# Reading a minibinder's interface with a GrpB family protein

Target, a bacterial GrpB family protein: MKIEVVPYSDEWPEAFKKEKRALLELGIPGITRIHHIGSTSVEGLAAKPIIDIMIEVESLDVLDRHQARMESLGYEAFGENGISRRRYYQKGGEHRTHQIHAFQNADPHVCRHLAFRDYLRQHPKVCDEYARLKAQVAADCNHDIDRYCAGKNDFIQFHEARALEYMSSPRDATEG

Starting minibinder, 72 residues: QSEAEREEERVKALIKLFQLLIDYIDNDDGDKEEKAAAKQRLDDFLKSPEAKAAGLDDAVLKELQAEALKLQ

This is the structural model for those sequences.
Amino acid sequence: MKIEVVPYSDEWPEAFKKEKRALLELGIPGITRIHHIGSTSVEGLAAKPIIDIMIEVESLDVLDRHQARMESLGYEAFGENGISRRRYYQKGGEHRTHQIHAFQNADPHVCRHLAFRDYLRQHPKVCDEYARLKAQVAADCNHDIDRYCAGKNDFIQFHEARALEYMSSPRDATEG
Amino acid sequence: QSEAEREEERVKALIKLFQLLIDYIDNDDGDKEEKAAAKQRLDDFLKSPEAKAAGLDDAVLKELQAEALKLQ
Repeated sequence: MKIEVVPYSDEWPEAFKKEKRALLELGIPGITRIHHIGSTSVEGLAAKPIIDIMIEVESLDVLDRHQARMESLGYEAFGENGISRRRYYQKGGEHRTHQIHAFQNADPHVCRHLAFRDYLRQHPKVCDEYARLKAQVAADCNHDIDRYCAGKNDFIQFHEARALEYMSSPRDATEG
Repeated sequence: QSEAEREEERVKALIKLFQLLIDYIDNDDGDKEEKAAAKQRLDDFLKSPEAKAAGLDDAVLKELQAEALKLQ
């Protein structure tokens, strides 16, 4: 199994749209929104080619009751998988193709993921700076994954905070 | 348990470890909580009976970390 960061592919939006249609066709009641999130949702951003999907639901129990329907599309359920108030799924087994993060409507994780995605979509210079930072930290971390992740943390936290502040701007919230 | 069966289990454990490493290091879109969860899953696997039975030593772990970072 090899997962490598690759240049942005215009096939990623199409892969998301196909999967969204399949999820909607399951007929699970209470799914209110299905979003493309993560790096593959940002045009021009290099990423590993795994489609991250966020589902908003009226109640997480609905997904639990319909786990067999999720499984019919090839999704394995992982429960919360370490994040309270989430349902997490993976598709593709050893050759992972999709990941689902489901949250109840109005969960703060929903706003956070969407704000960060929308921010990156509107700030290509931030995406470029992040790519350079990742390369620099990878070179400087002496193969220590904790140092690699720590070296990225301040940048991510700074821009995530700005993304949340930017989403609160009235003019941007209405134009989508 | 045959030698072939032990090797198959080792390969499966290596794949799991590598996937957990990738999930941790390539958590660009996660918030602080999501990143901490990815790290916890990695640490839990390394302490698990499956990882210990597969004989994942320090040299193997270091090599996989280096390989995972090359994908960035």

The binder's helix 1 lies against target E94, R96 and the helical stretch from I145 to K152. The loop after it reaches target S39, K48, R112 and Y130. Helix 2 meets target N81 to I83, H109 and H113, while helix 4 touches H143, I145, Y148 and the target's N-terminal segment.

All structures and effects on binding described here come from computation, not experiment. Each variant mutates the baseline, the best binder so far, and is compared with it.

## 1. Positions 31 and 72

What comes of D to P at position 31 with Q to Y at position 72? Binder D31 forms a salt bridge with target R112, and Q72 hydrogen-bonds to target Y148.

Result: The variant ranks worse and has no reliable modelled placement. Proline cannot keep the salt bridge and may strain the loop, but either mutation could be responsible.

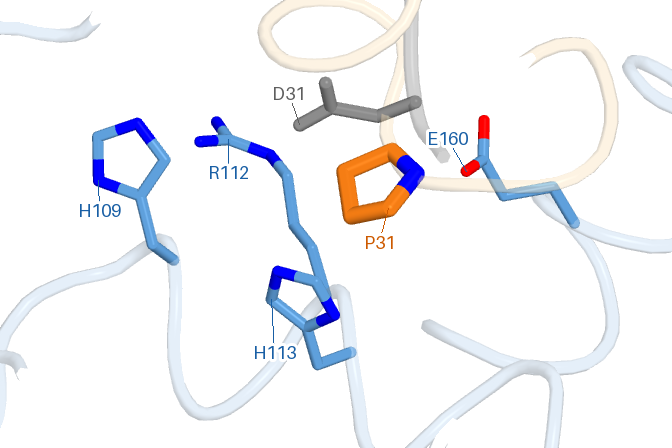
D to P at position 31 near target H109, R112 and H113, with the old side chain gray, the new one orange and target residues blue. Here and below, any dashes link polar atoms that lie close in one sampled model; the discussion ignores those that don't recur across predictions.

## 2. Position 41

How does R to V at position 41 fare? This helix 2 arginine rests on target N81 and hydrogen-bonds to its backbone, close to the like-charged target R86.

Result: The modelled interface deteriorates, and the pose becomes uncertain. Reaching N81 probably matters more than relieving the repulsion.

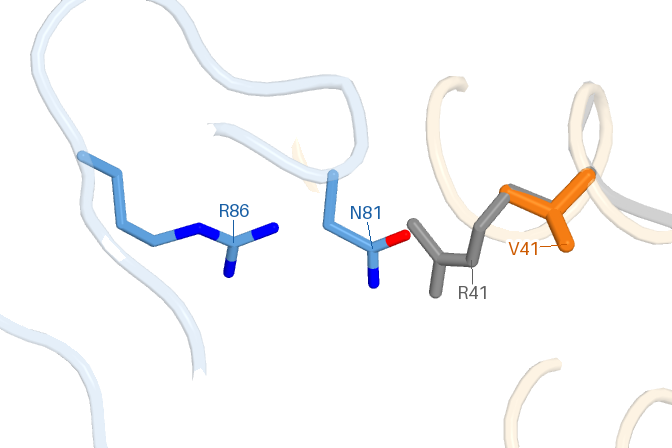
R to V at position 41, overlaid on the baseline pose, with target N81 and R86.

## 3. Positions 25 and 71

What follows from I to L at position 25 and L to Q at position 71? Binder I25 nestles against target I145, Y148 and C149. Binder L71 touches target I3 and E4 and pairs with the backbone of V5.

Result: This variant is inferior by the score and lacks a dependable pose. Isoleucine's branching may suit its hydrophobic patch, though the two effects cannot be separated.

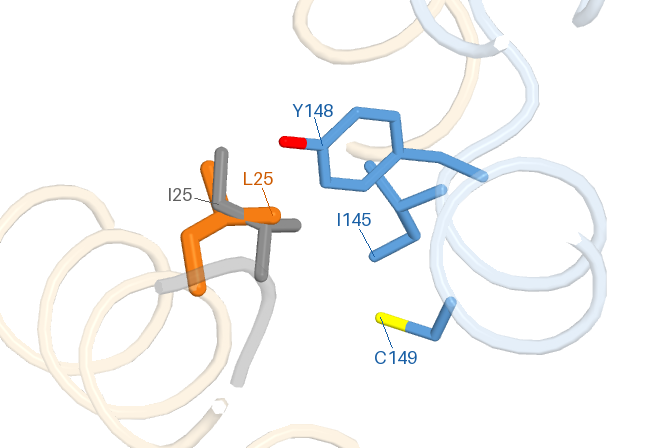
I to L at position 25, overlaid on the baseline pose, with target I145, Y148 and C149.

## 4. Position 34

What does E to Q at position 34 do? The helix 2 glutamate lies against target I83 and hydrogen-bonds to H113.

Result: The modelled interaction gets weaker, leaving the binder's placement in doubt. Glutamine is similar in size but neutral, which suggests that negative charge matters here, near target R86.

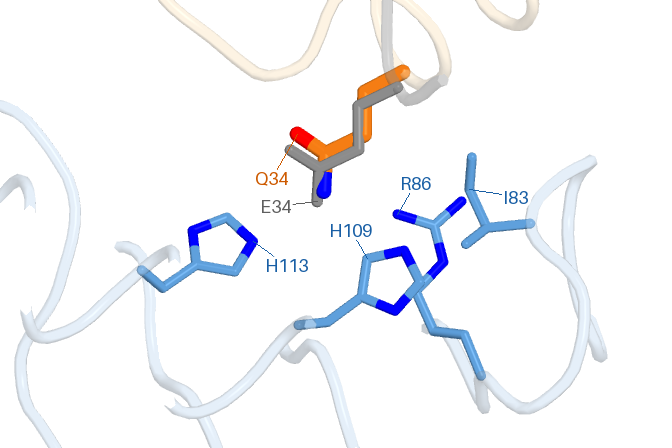
E to Q at position 34, overlaid on the baseline pose, with target I83, R86 and H113.

## 5. Position 29

How does the loop take D to F at position 29? The aspartate touches target G38 and hydrogen-bonds to S39, with the like-charged target D52 nearby.

Result: The variant ranks worse, and no trustworthy pose emerges. In this baseline, the loop may depend on hydrogen bonds that a phenyl ring cannot supply.

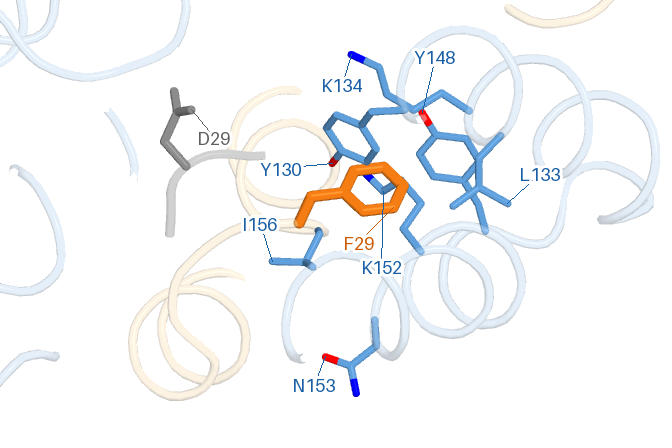
D to F at position 29, overlaid on the baseline pose, with target Y130, K134, K152 and I156.

## 6. Position 26

What is the effect of D to Y at position 26? This loop aspartate forms a salt bridge with target K48.

Result: The modelled interface deteriorates, with no clear pose. Losing the charge pair or fitting a bulky ring into the loop could account for it.

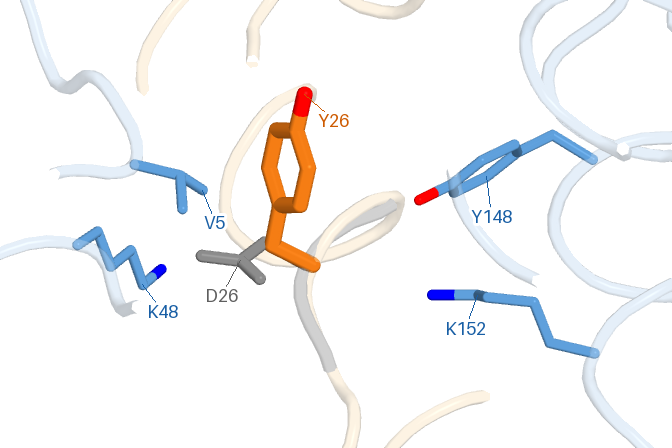
D to Y at position 26, overlaid on the baseline pose, with target V5, K48 and K152.

## 7. Position 71

How does L to R at position 71 fare? The helix 4 leucine touches target I3 and E4, and its backbone hydrogen-bonds to that of V5.

Result: The variant is superior by the score and becomes the baseline. Arginine keeps those contacts. Elsewhere, binder D28 gains a hydrogen bond to target S39 and binder K32 meets target Q157, while binder Q19 and D31 let go of target R96 and R112, respectively. Positive charge may suit the nearby target E4, but the contacts offer no clear explanation.

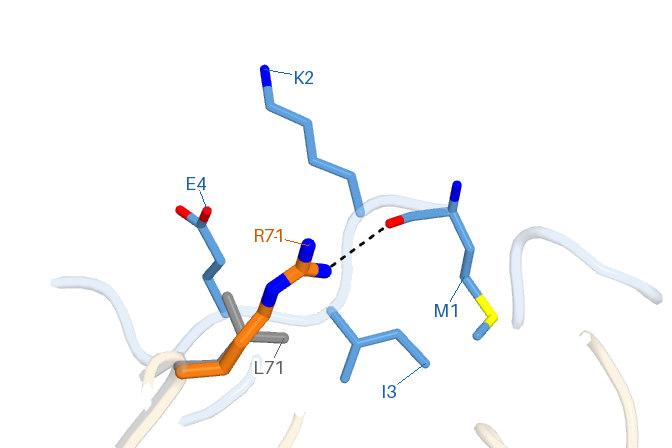
L to R at position 71 beside target M1, K2, I3 and E4.

## 8. Positions 11, 18 and 29

What comes of V to R at position 11, F to E at position 18 and D to F at position 29? In this baseline, binder V11 and F18 have no consistent target contact, and D29 rests against target F116.

Result: The modelled interface improves, and all three mutations carry forward. Binder R11 forms a salt bridge with target E94, and E18 meets target K2. Binder F29 settles against target G38, S39, F116 and L120, its backbone hydrogen-bonding to R112. Among other shifts, binder D28 trades its bond to target S39 for a salt bridge with K152.

Charge matching and burial of the ring plausibly contribute. F29 alone ranked worse in the starting design, so any benefit from it appears to depend on the surrounding sequence.

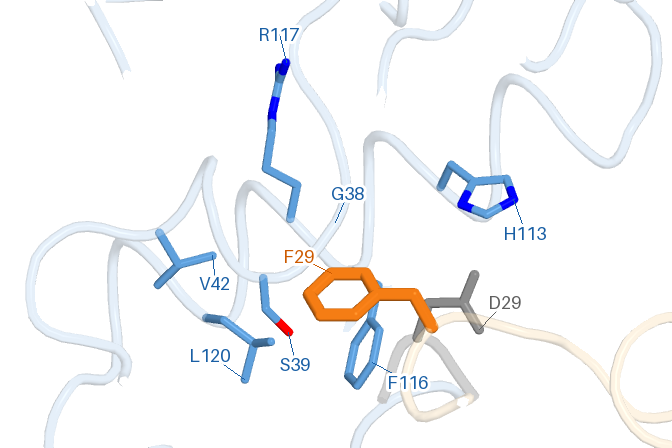
D to F at position 29 among target G38, S39, V42, F116 and L120.

## 9. Position 23

What does D to V at position 23 do? This helix 1 aspartate forms a salt bridge with target R96.

Result: The variant ranks far worse and cannot be placed reliably. Valine offers the arginine no countercharge, so the salt bridge is probably an important anchor.

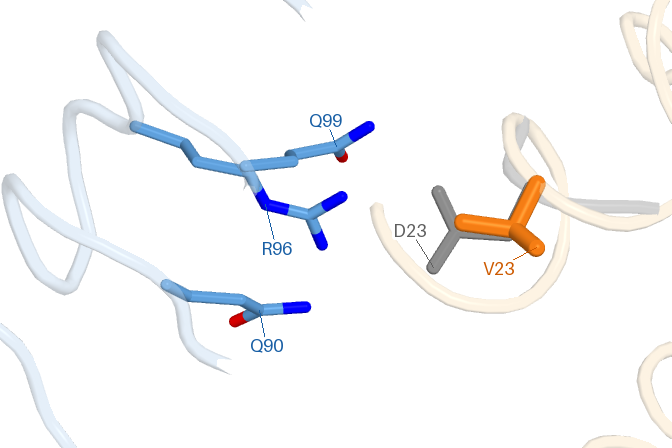
D to V at position 23, overlaid on the baseline pose, with target Q90, R96 and Q99.

## 10. Positions 18, 27 and 31

What follows from E to G at position 18, N to S at position 27 and D to G at position 31? Binder E18 touches target K2, N27 has no lasting target partner, and D31 again pairs with target R112.

Result: The modelled interaction gets weaker, and the binder sits differently. G18 only grazes target I3 and C141, S27 remains unengaged, and G31 just brushes target R112. Glycine may loosen helix 1, but this variant does not isolate that effect.

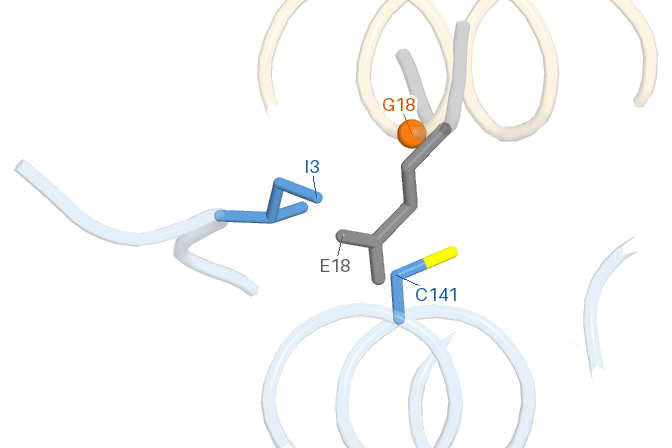
E to G at position 18, with the baseline binder overlaid on the new pose, near target I3 and C141.

## 11. Positions 18, 31 and 72

How do E to Y at position 18, D to E at position 31 and Q to I at position 72 fare together? The old residues contact target K2, R112 and Y148, respectively.

Result: This variant is far inferior by the score. Yet Y18 spreads over target M1, K2 and I3, E31 keeps the salt bridge to target R112, and I72 still touches target Y148. The contacts do not explain so large a drop, though lost charge at 18 or polarity at 72 might contribute.

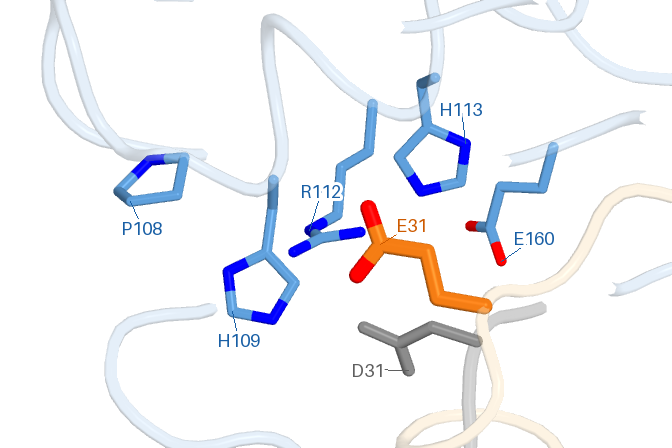
D to E at position 31 near target H109, R112, H113 and E160.

## 12. Positions 34, 65 and 69

What comes of E to F at position 34, Q to Y at position 65 and L to I at position 69? Binder E34 touches target I83 and hydrogen-bonds to H113. On helix 4, Q65 meets target I145, and L69 lies against target H143, I145 and Y148.

Result: The modelled interface deteriorates. F34 touches target I83, H109 and H113 without the hydrogen bond, Y65 covers target H143, I145 and Y148, and I69 shifts to target A138 while keeping Y148. Among other changes, binder I25 loses target I145, and binder D28 loses its salt bridge to target K152. The rings may disturb neighboring contacts, and losing the charge at 34 may hurt, as in variant 4.

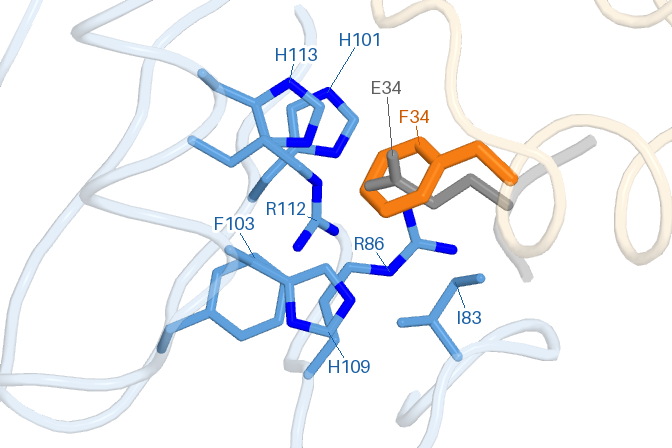
E to F at position 34 among target I83, R86, H109 and H113.

## 13. Position 26

What is the effect of D to W at position 26? The aspartate still forms its salt bridge with target K48.

Result: The modelled interaction gets much weaker, and the pose is unresolved. With tyrosine also ranking worse, this spot seems to prefer a small acidic side chain to an aromatic one.

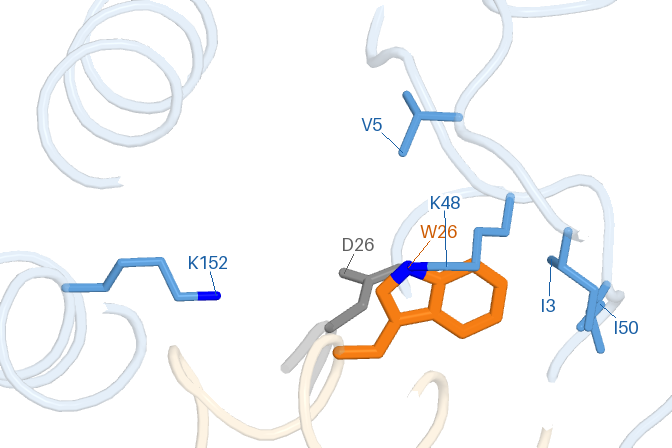
D to W at position 26, overlaid on the baseline pose, with target V5, K48, I50 and K152.

## 14. Position 11

What does R to K at position 11 do? The arginine forms a salt bridge with target E94.

Result: The variant ranks worse. Lysine keeps the charge but holds no consistent target contact, so arginine's reach and broad, hydrogen-bonding tip probably matter.

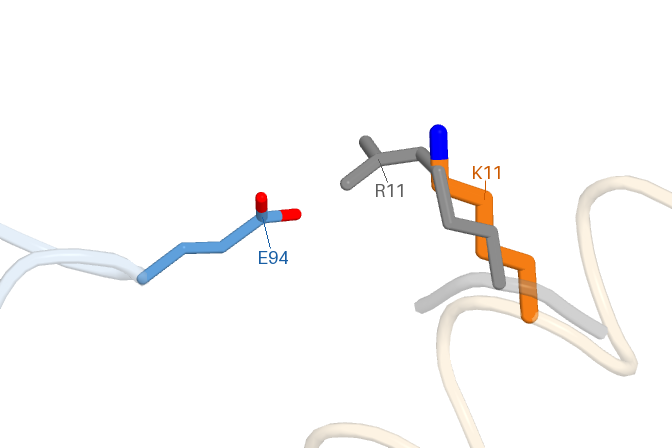
R to K at position 11 with target E94.

## 15. Positions 12, 29 and 67

What follows from K to M at position 12, F to T at position 29 and E to G at position 67? Binder K12 grazes target E94, F29 lies against target G38, S39, F116 and L120, and E67 forms a salt bridge with target K2.

Result: The modelled interface deteriorates sharply, with no credible placement. Losing the ring, losing the salt bridge and putting glycine in helix 4 are all plausible causes.

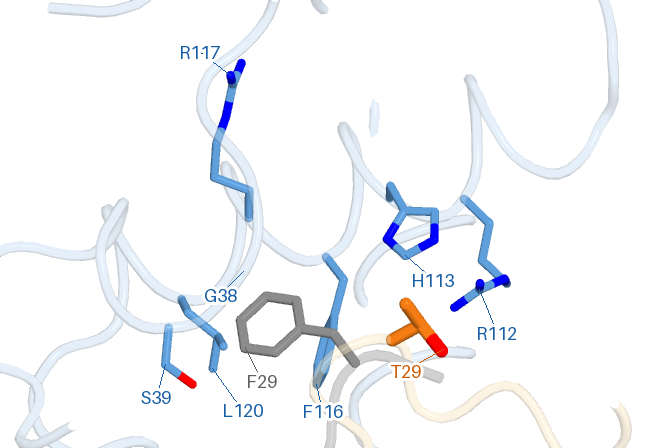
F to T at position 29, overlaid on the baseline pose, with target G38, S39, F116 and L120.

## 16. Position 31

How does D to G at position 31 fare alone? The aspartate lies against target R112 and forms a salt bridge with it.

Result: The variant ranks better, and G31 joins the baseline. Glycine hardly contacts target R112 and E160, but the backbone of binder G30 now hydrogen-bonds to R112, and binder F29 reaches target V42. Binder D28 settles against target K152 while losing a salt bridge to K134.

Glycine's flexibility probably lets the loop seat more closely, a freedom that proline and glutamate lack. The drop in variant 10 therefore likely involves its other mutations.

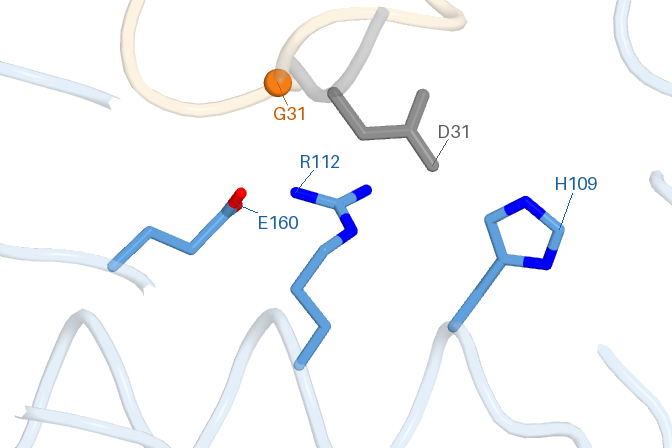
D to G at position 31 near target H109, R112 and E160.

## 17. Positions 22 and 61

What comes of I to N at position 22 with L to F at position 61? Binder I22 rests against target K48, while L61 has no regular target contact.

Result: The modelled interaction gets stronger, and both mutations are kept. N22 hydrogen-bonds to target K48, which loses its salbridge partner in binder D26 but still touches it. Binder F61 and L21 now meet target I145, and binder Q65 hydrogen-bonds to its backbone. A polar partner for the lysine, fuller burial of the isoleucine, or both may explain the gain.

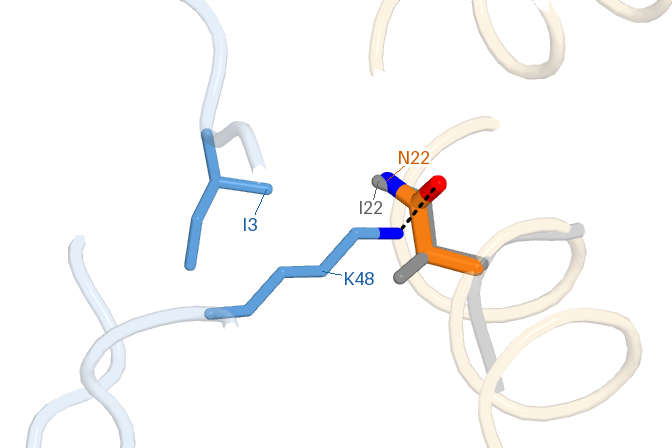
I to N at position 22 beside target I3 and K48.

## The best design

Variant 17 is the overall best and ranks far better than the start. It carries R11, E18, N22, F29, G31, F61 and R71.

Final sequence: QSEAEREEERRKALIKLEQLLNDYIDNDFGGKEEKAAAKQRLDDFLKSPEAKAAGLDDAVFKELQAEALKRQ

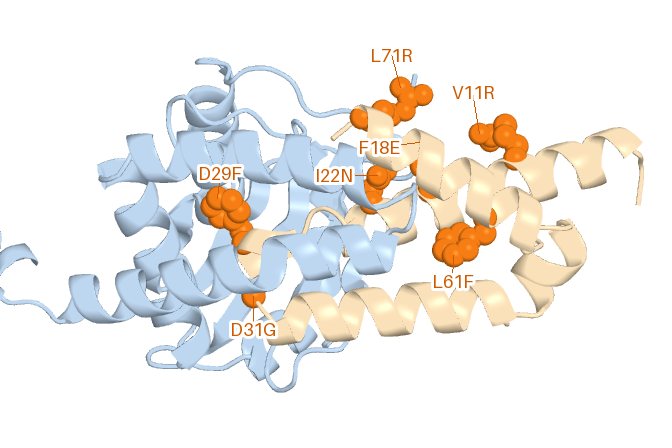
The final complex, with the target pale blue, the binder pale orange and side chains that differ from the start as orange spheres.

## What does this target want from a binder?

The predictions favor well-placed charges. Single mutations support aspartate at binder position 23 for target R96, arginine at 11 for target E94, aspartate at 26 beside target K48, and glutamate at 34, which pairs with target R86 in the final model. They also favor arginine at 41, reaching target N81, and at 71, beside target E4.

For hydrophobic packing, the best model gathers binder L21, Y24, I25, F61 and L69 around target I145 and its neighbors, and sets F29 against target V42, L45, F116 and L120. It also gives target K2 and K48 polar partners in E18 and N22. Support for E18, N22, F29 and F61 comes only from combined mutations. Glycine at 31 is favored on its own, with the adjacent loop backbone engaging target R112.

The predictions disfavor aromatics at binder position 26, valine at 23 or 41, and even the conservative choices of lysine at 11 and glutamine at 34. They also caution against judging a side chain outside its context: phenylalanine at 29 ranks worse alone in the starting binder, yet belongs to the best design.